# Binding a methionine-rich groove on a Pedobacter protein

A phenylalanine stands on a sheet among a cluster of methionines, with lysines nearby. It marks the site on our target, a DUF4251 domain-containing protein from an unclassified Pedobacter. The structures and binding effects described here all come from computation, and none has been measured.

Target sequence: MKKLLILSVLIFSSYFAFAQSGNTKMMEMLKKMQNNNGKIMLVIEGKTFSEKSSFFQTPKGKFVLSTNMATATNTFAIVLPKKESGNYPFSTDKKEATTFVTRSGMYEVKSGTIRLINSGGKISGTFTGKAQKFIGKSGNQKPQGDLIPFSGSFSGLTE

Starting minibinder, 65 residues: LSEQEIENKIQASANLLYFLGEEVDDDIPDDFADDGSGLVNYEVLSREGDEVLIRVAGREFLIRV

Predicted structure:
């Protein structure tokens, strides 16, 4: 019987003791995601959510600004095309789409802009945009209703 | 966590794990919900306490909720 490839969310924190061999690139990337050296804040529907966060490059040269999914209550990742200072749209590609998961609900980002500041490898910035809330019963939630404004910030990250 | 909060956290994990999987493997097929959302399909294989085993795009992950 083939060994299951098991990646524990707890194992996201540095070790995949039960992960199968041969997933070295995946495990290296998950270790980078566990680097909790920054902060990210989201404001949506009048509520503020804050988490420790990380910033890392993928093997294909994209950049991820992520909460630590193994330890964070509020879970999301923002994919960026570059690490240089500038303004970037939230990606419209399904594979890179931003979904905010908070204690108040789940939201699909429909539009917005990320302002990235890279000062000597120190990463910070802000973002704003519009999202739709997922509404419905478990297993059948869909984004619907009015567009909801959101804003946020991130700081204390290193490339 | 309520059952919906748990499901939402699994969904966020599945979406991120799918993206990371594509960044290490060129042959991952698209596996998104048919409703036009950006949600990734996943399968819950087992749940023991706060640990959930899921399958995303042919890979299995043990996550904690």
């Amino acid at each position: 019987m083939k060994k299951l490839l098991i990646l524990s969310v707890l194992i996201f924190s540095s070790y995949f003791a039960f992960a199968q061999s041969g997933n070295t690139k995946m495990m290296e990337m998950l270790k980078k995601m566990q680097n909790n050296n920054g902060k990210i804040m989201l404001v949506i529907e009048g509520k503020t959510f804050s988490e420790k966060s990380s910033f890392f490059q993928t093997p294909k040269g994209k950049f991820v600004l992520s909460t630590n999914m193994a330890t964070a209550t509020n879970t999301f990742a923002i994919v960026l095309p570059k690490k240089e200072s500038g303004n970037y749209p939230f990606s419209t590609d399904k594979k890179e789409a931003t979904t905010f998961v908070t204690r108040s609900g789940m939201y699909e980002v429909k539009s917005g802009t990320i302002r990235l500041i890279n000062s000597g490898g120190k990463i910070s910035g802000t973002f704003t945009g519009k999202a739709q809330k997922f509404i419905g019963k478990s297993g059948n939630q869909k984004p619907q209703g009015d567009l909801i404004p959101f804003s946020g910030s991130f700081s204390g990250l290193t490339e | 966590l309520s059952e919906q909060e748990i499901e939402n956290k699994i969904q966020a994990s599945a979406n991120l794990l799918y993206f990371l999987g594509e960044e290490v493997d060129d042959d991952i097929p698209d596996d998104f919900a048919d409703d036009g959302s950006g949600l990734v399909n996943y399968e819950v294989l087992s749940r023991e306490g706060d640990e959930v085993l899921i399958r995303v795009a042919g890979r299995e992950f043990l996550i904690r909720v």

That phenylalanine is target F56, and its company includes M26, M29, M33 and M69. The binder lays its first helix across them, follows with a loop near target K95 and F134, and meets the target's N-terminal segment with its third strand. Substitutions always refer to the binder.

## The helix and the third strand

For binding, helix substitutions K9V and V24M with F61Y in the third strand are predicted to be strongly detrimental. V9 cannot keep the lysine's hydrogen bond to the backbone of target A72, and Y61 leaves target L7. M24 adds target N23 and M29 to its neighbours, but the binder as a whole moves.

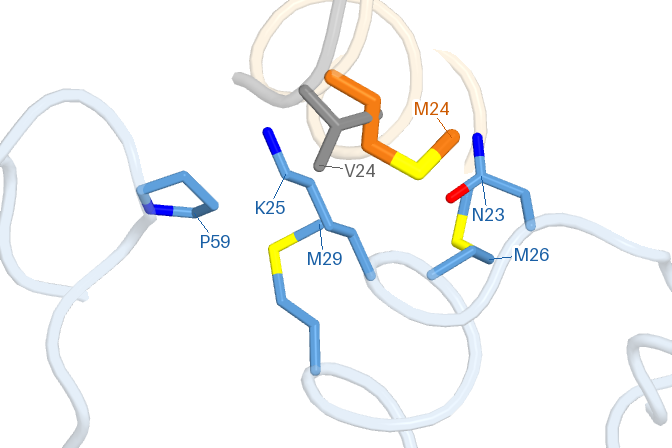
V24M beside target N23, K25, M26 and M29, with the old side chain gray, the new one orange and target residues blue. Each close-up shows one of several predicted models, with close polar atoms joined by dashes; the description keeps to bonds found in a majority of the models.

Take E22L in the helix and R59Y in the third strand: predicted binding improves, and both are carried forward. L22 gives up a salt bridge to target K95 but still lies against that lysine. Y59 trades target L5 for Q20, N23 and M26, hydrogen-bonding to N23. A ring with a polar tip plausibly suits that mixed surface, though either substitution could be responsible.

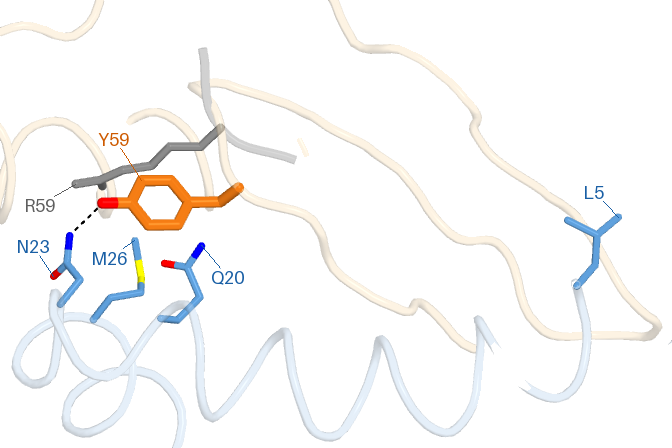
R59Y with target L5, Q20, N23 and M26.

The variant with N-terminal L1F and mid-helix L20A has a lower estimated affinity than the best design so far. F1 meets target R103 just as leucine does. L20 reaches target M26, M29 and F56, whereas alanine keeps only M29, so an underfilled hydrophobic patch is the likelier cause.

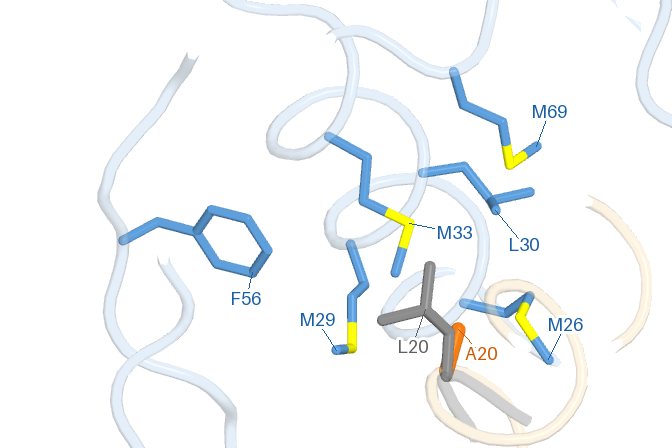
L20A among target M26, M29, M33 and F56.

With E7I and G21L in the helix and R64G in the third strand, predicted binding rises, and this becomes the best design so far. I7 stays against target S138 without glutamate's hydrogen bonds, L21 only grazes target M26, and G64 loses a faint touch on target A70. These contacts explain little, although elsewhere binder D30 regains a salt bridge to target K95. Leucine may also steady the helix better than glycine.

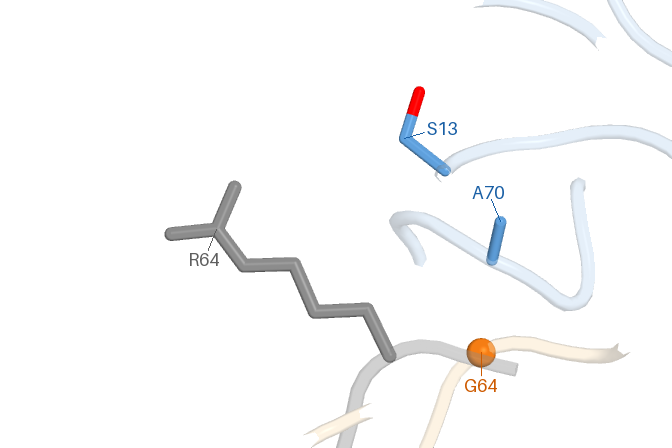
R64G near target S13 and A70.

For helix substitution S13A together with the reversion G64R, modelled binding deteriorates. Serine and alanine both just brush target M69, while R64 finds target I11 and F12. The cost may lie farther off, where binder L1 and E5 stop resting on target R103 and binder L20 swaps target F56 for L30.

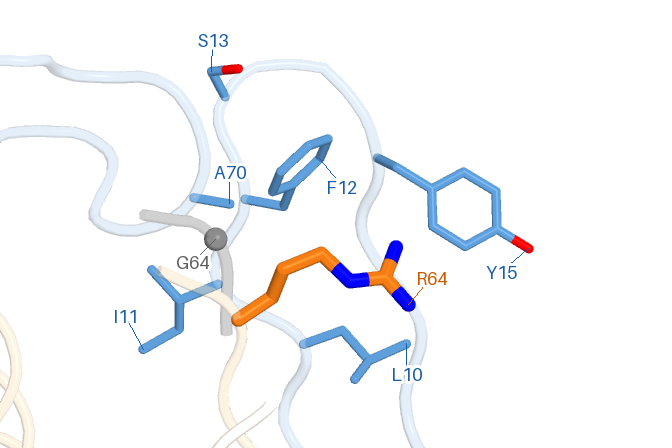
G64R with target I11, F12 and A70.

## The middle of the helix and the loop

Putting Q11L and F19V in the helix and L39F in the loop weakens predicted binding. L11 retains target M106, and F39 adds Y107 to the leucine's partners, M106 and F134. The conspicuous loss is at position 19: phenylalanine spans target T58, K62, V64, V79 and E96, while valine, probably too short, reaches only A97.

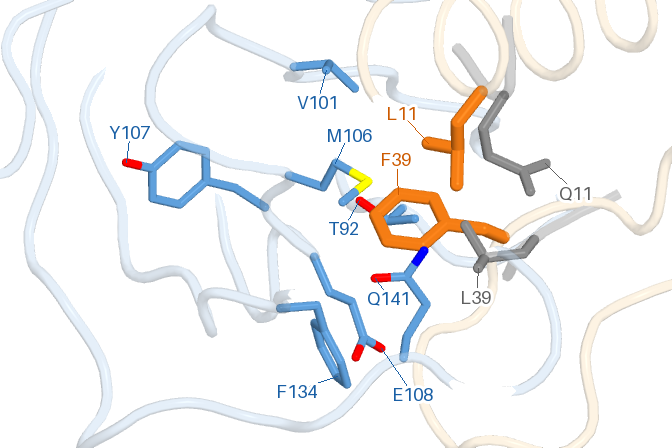
L39F and Q11L around target M106, Y107 and F134.

Together, F19D, loop substitution G38R and E51H in the second strand are expected to be highly detrimental. Aspartate abandons the ring's broad footprint and skims target K95, E96 and A97. R38 gains hydrogen bonds to the target backbone at S91 and V109, but brings its positive charge near K110. H51 hardly reaches target F12. Again, vacating the ring's site is a plausible culprit.

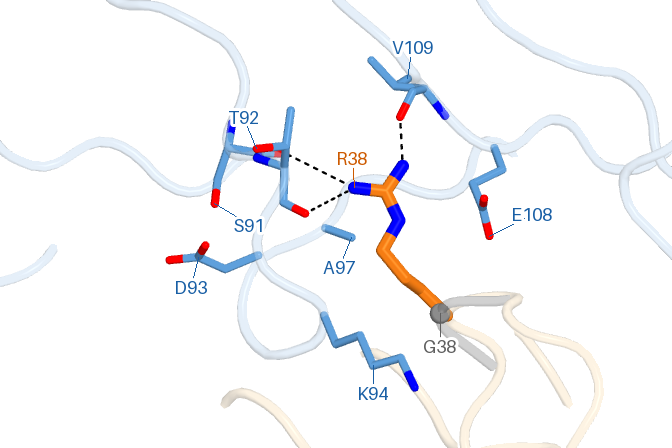
G38R beside target S91, K94, A97, E108 and V109.

Next come L20I and E23L in the helix, with L62M in the third strand: computed binding deteriorates sharply. The binder docks differently. E23 hydrogen-bonds to target T58 and the K60 backbone, which a leucine side chain cannot do, and L23 ends up at V79. I20 exchanges target M26 for M33, and M62 leaves target I11. I suspect the glutamate helps set the helix's position.

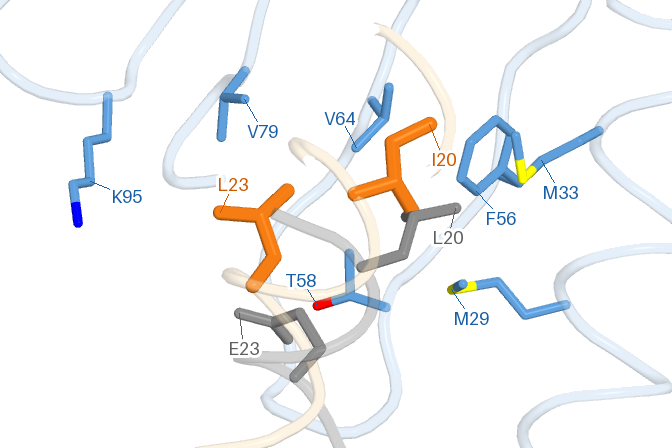
E23L and L20I with target M29, M33, F56, T58 and V79.

The variant combining helix substitutions L16R and Y18I with L62M has an estimated affinity far below the best design so far. R16 keeps target M33 and M69 and hydrogen-bonds to S66 and T67, but loses A77. Those bonds may not repay placing a charge among methionines. I18 drops a marginal contact with target K95, and M62 pairs with the backbone of target V9.

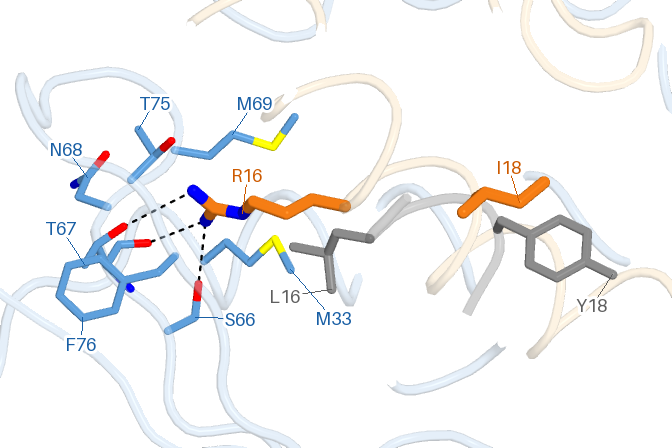
L16R and Y18I, with target M33, S66, T67 and M69.

## The helix's N-terminal half and the strand edge

With K9Y in the helix and E60D in the third strand, predicted binding falls steeply. Y9 turns to target I11, giving up the hydrogen bond to A72. D60 pairs with the target backbone at L5 and I6, where glutamate has no lasting contact. As with K9V, the binder is displaced and its L16 leaves target A77, suggesting that the lysine helps hold the helix in register.

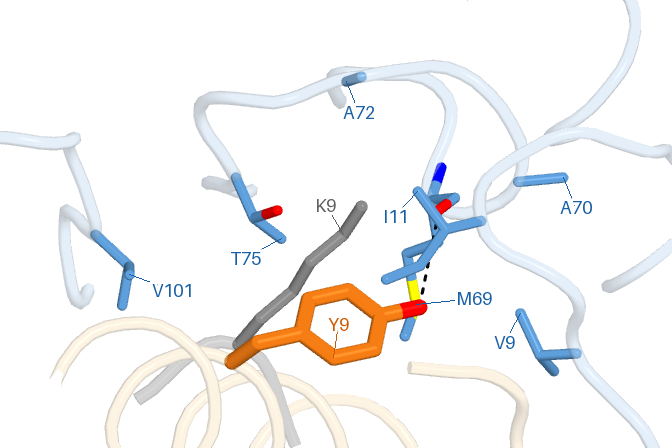
K9Y near target I11, M69 and A72.

For the L1M and G64R variant, modelled binding is essentially unchanged, and neither substitution is kept. M1 lets go of target R103 while R64 picks up target F12. Either these peripheral contacts matter little or their effects cancel.

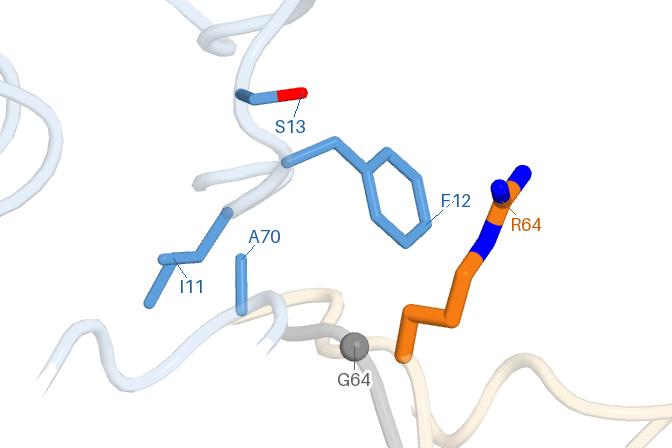
G64R beside target I11 and F12.

Introducing Q4Y, L17I and L21Y along the helix weakens predicted binding. Q4 lies against target S138 and Q141 and hydrogen-bonds to the S138 backbone; tyrosine goes instead to G105. I17 keeps target M69 but loses the target's F16, and Y21 leans more firmly on target M26. The binder also slides, perhaps for want of the glutamine's polar tether.

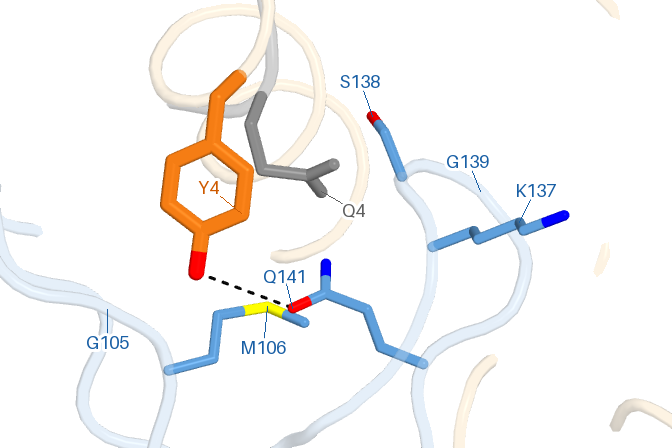
Q4Y with target G105, S138 and Q141.

## The methionine cluster and its flanks

The combination S13A, L16F and G64R is predicted to be beneficial, and all are carried forward. Binder F16 keeps the leucine's contacts with target M33, M69 and A77 and adds F56, as binder L20 moves from F56 to L30. A13 and R64 make little or no contact. Since S13A and G64R on their own do worse in this same background, the gain points to L16F, whose ring presumably fills the pocket better.

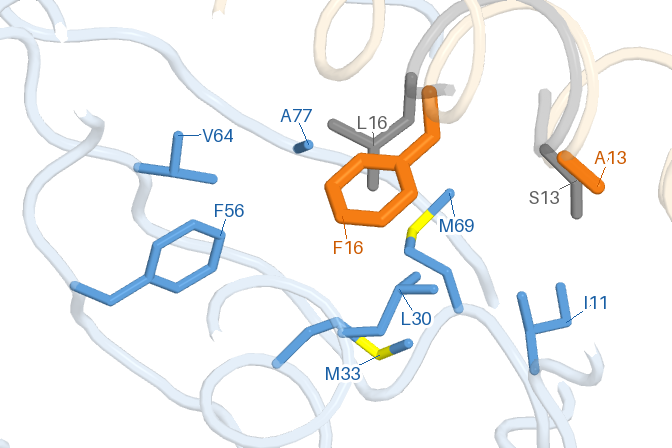
L16F and S13A, with target M33, F56, M69 and A77.

Consider Q11Y in the helix with D27N and L39Y in the loop: predicted binding deteriorates badly. Y11 extends from target M106 to F134, while Y39 leaves M106 and hydrogen-bonds to target T99. N27 loses a backbone hydrogen bond to target K3, and binder G38 loses its bond to target E108. Two tyrosines converging on F134 may crowd the loop.

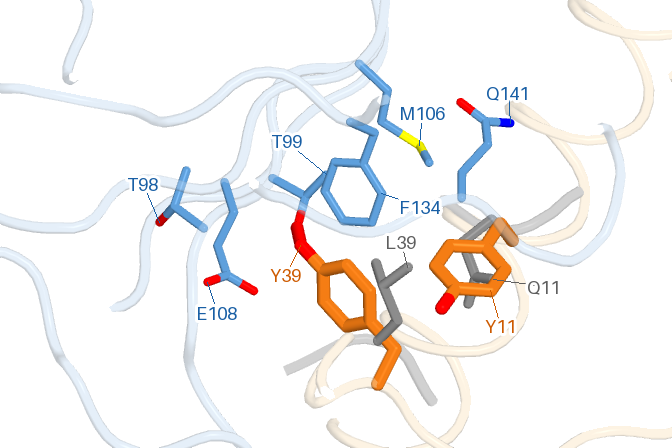
L39Y and Q11Y around target T99, M106 and F134.

For F16R with loop substitution P29E, estimated affinity is far lower than that of the best design so far. Arginine again hydrogen-bonds to target S66 and T67, but forfeits F56 and A77, consistent with a pocket that prefers nonpolar bulk. Neither residue at position 29 engages the target, though removing proline could loosen the loop.

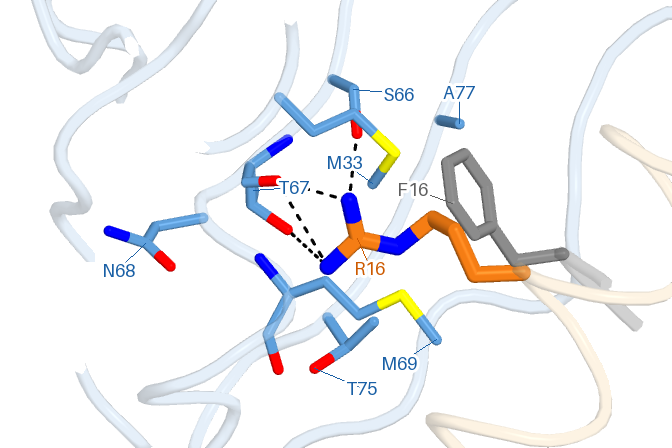
F16R among target M33, S66, T67, M69 and A77.

With I7R and L22K in the helix and E51V in the second strand, predicted binding drops a long way. R7 replaces isoleucine's nonpolar contact with target S138 by a hydrogen bond. K22 keeps the backbone bond to target K60 but no longer rests on K95, possibly because the lysines repel. Position 51 stays clear of the target.

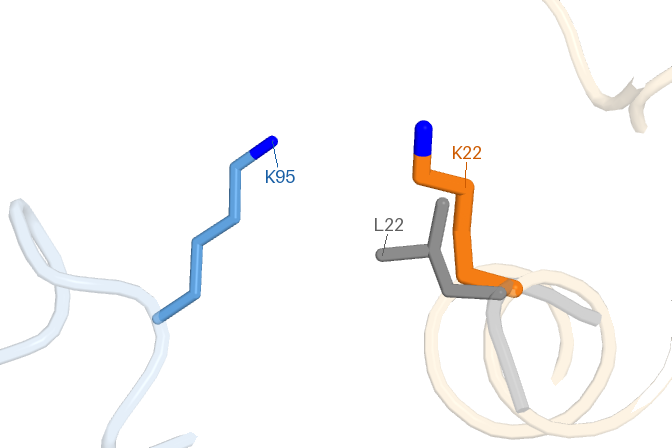
L22K beside target K95.

## The turn before the third strand and the helix's centre

For G58V in the turn and adjacent Y59V, modelled binding declines. In the best design so far, both positions merely graze target K3. V58 adds a faint touch on target L5, and V59 loses contact. Such small changes do not explain the result; valine may strain a turn that accommodates glycine.

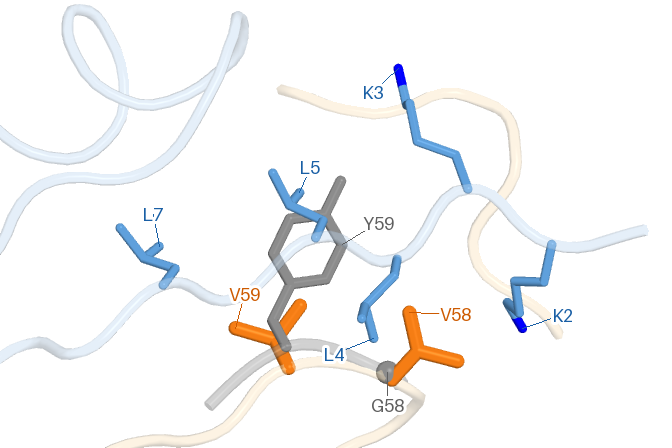
Y59V and G58V near target K3, L4 and L5.

Making F16V, L39F and L62K greatly weakens predicted binding. V16 holds target M33 and M69 but falls short of F56 and A77. F39 adds target T99, E108 and Q141, and K62 moves the strand's backbone pairing from target V9 to L10. The underfilled pocket at position 16 seems the likeliest cause, though it is not isolated.

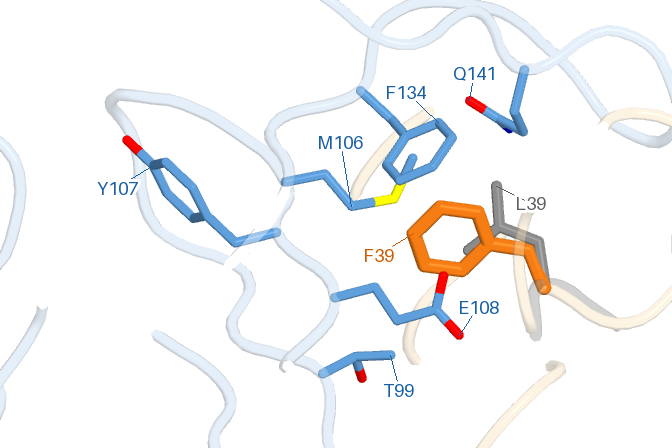
L39F with target T99, M106, E108, F134 and Q141.

## What the target asks of a binder

The overall best design carries E7I, S13A, L16F, G21L, E22L and R59Y, with R64 restored. Its interface is confidently modelled, and its predicted binding is far better than the starting design's.

Final sequence: LSEQEIINKIQAAANFLYFLLLEVDDDIPDDFADDGSGLVNYEVLSREGDEVLIRVAGYEFLIRV

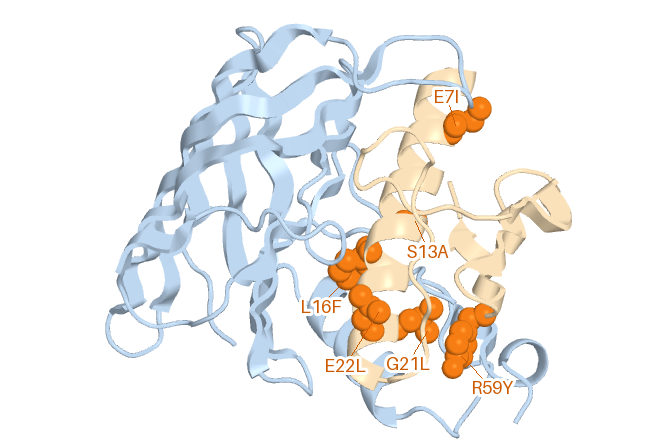
The final complex, with the target pale blue, the binder pale orange and side chains that differ from the start as orange spheres.

The predictions favor a helix with large nonpolar side chains at its centre: phenylalanine at 16 against target M33, F56, M69 and A77, phenylalanine at 19 over target V64 and V79, and leucine at 20 among the methionines. The evidence is cleanest for position 16, since most other substitutions are seen only in combination.

Around that core, they favor polar anchors: binder Q4 to target S138, binder K9 to target A72, and binder E23 to target T58 and K60. The loop keeps its aspartates, D26 and D30, paired with target K60 and K95, and its leucine at 39 against target M106 and F134. The third strand pairs through its backbone with target V9.

They disfavor shrinking or charging the core, replacing the anchors with hydrophobic or aromatic residues, and putting positive charge beside the target's lysines. Aromatics at 39 appear only in poorer variants, and extra hydrogen bonds show no sign of compensating for lost hydrophobic fit.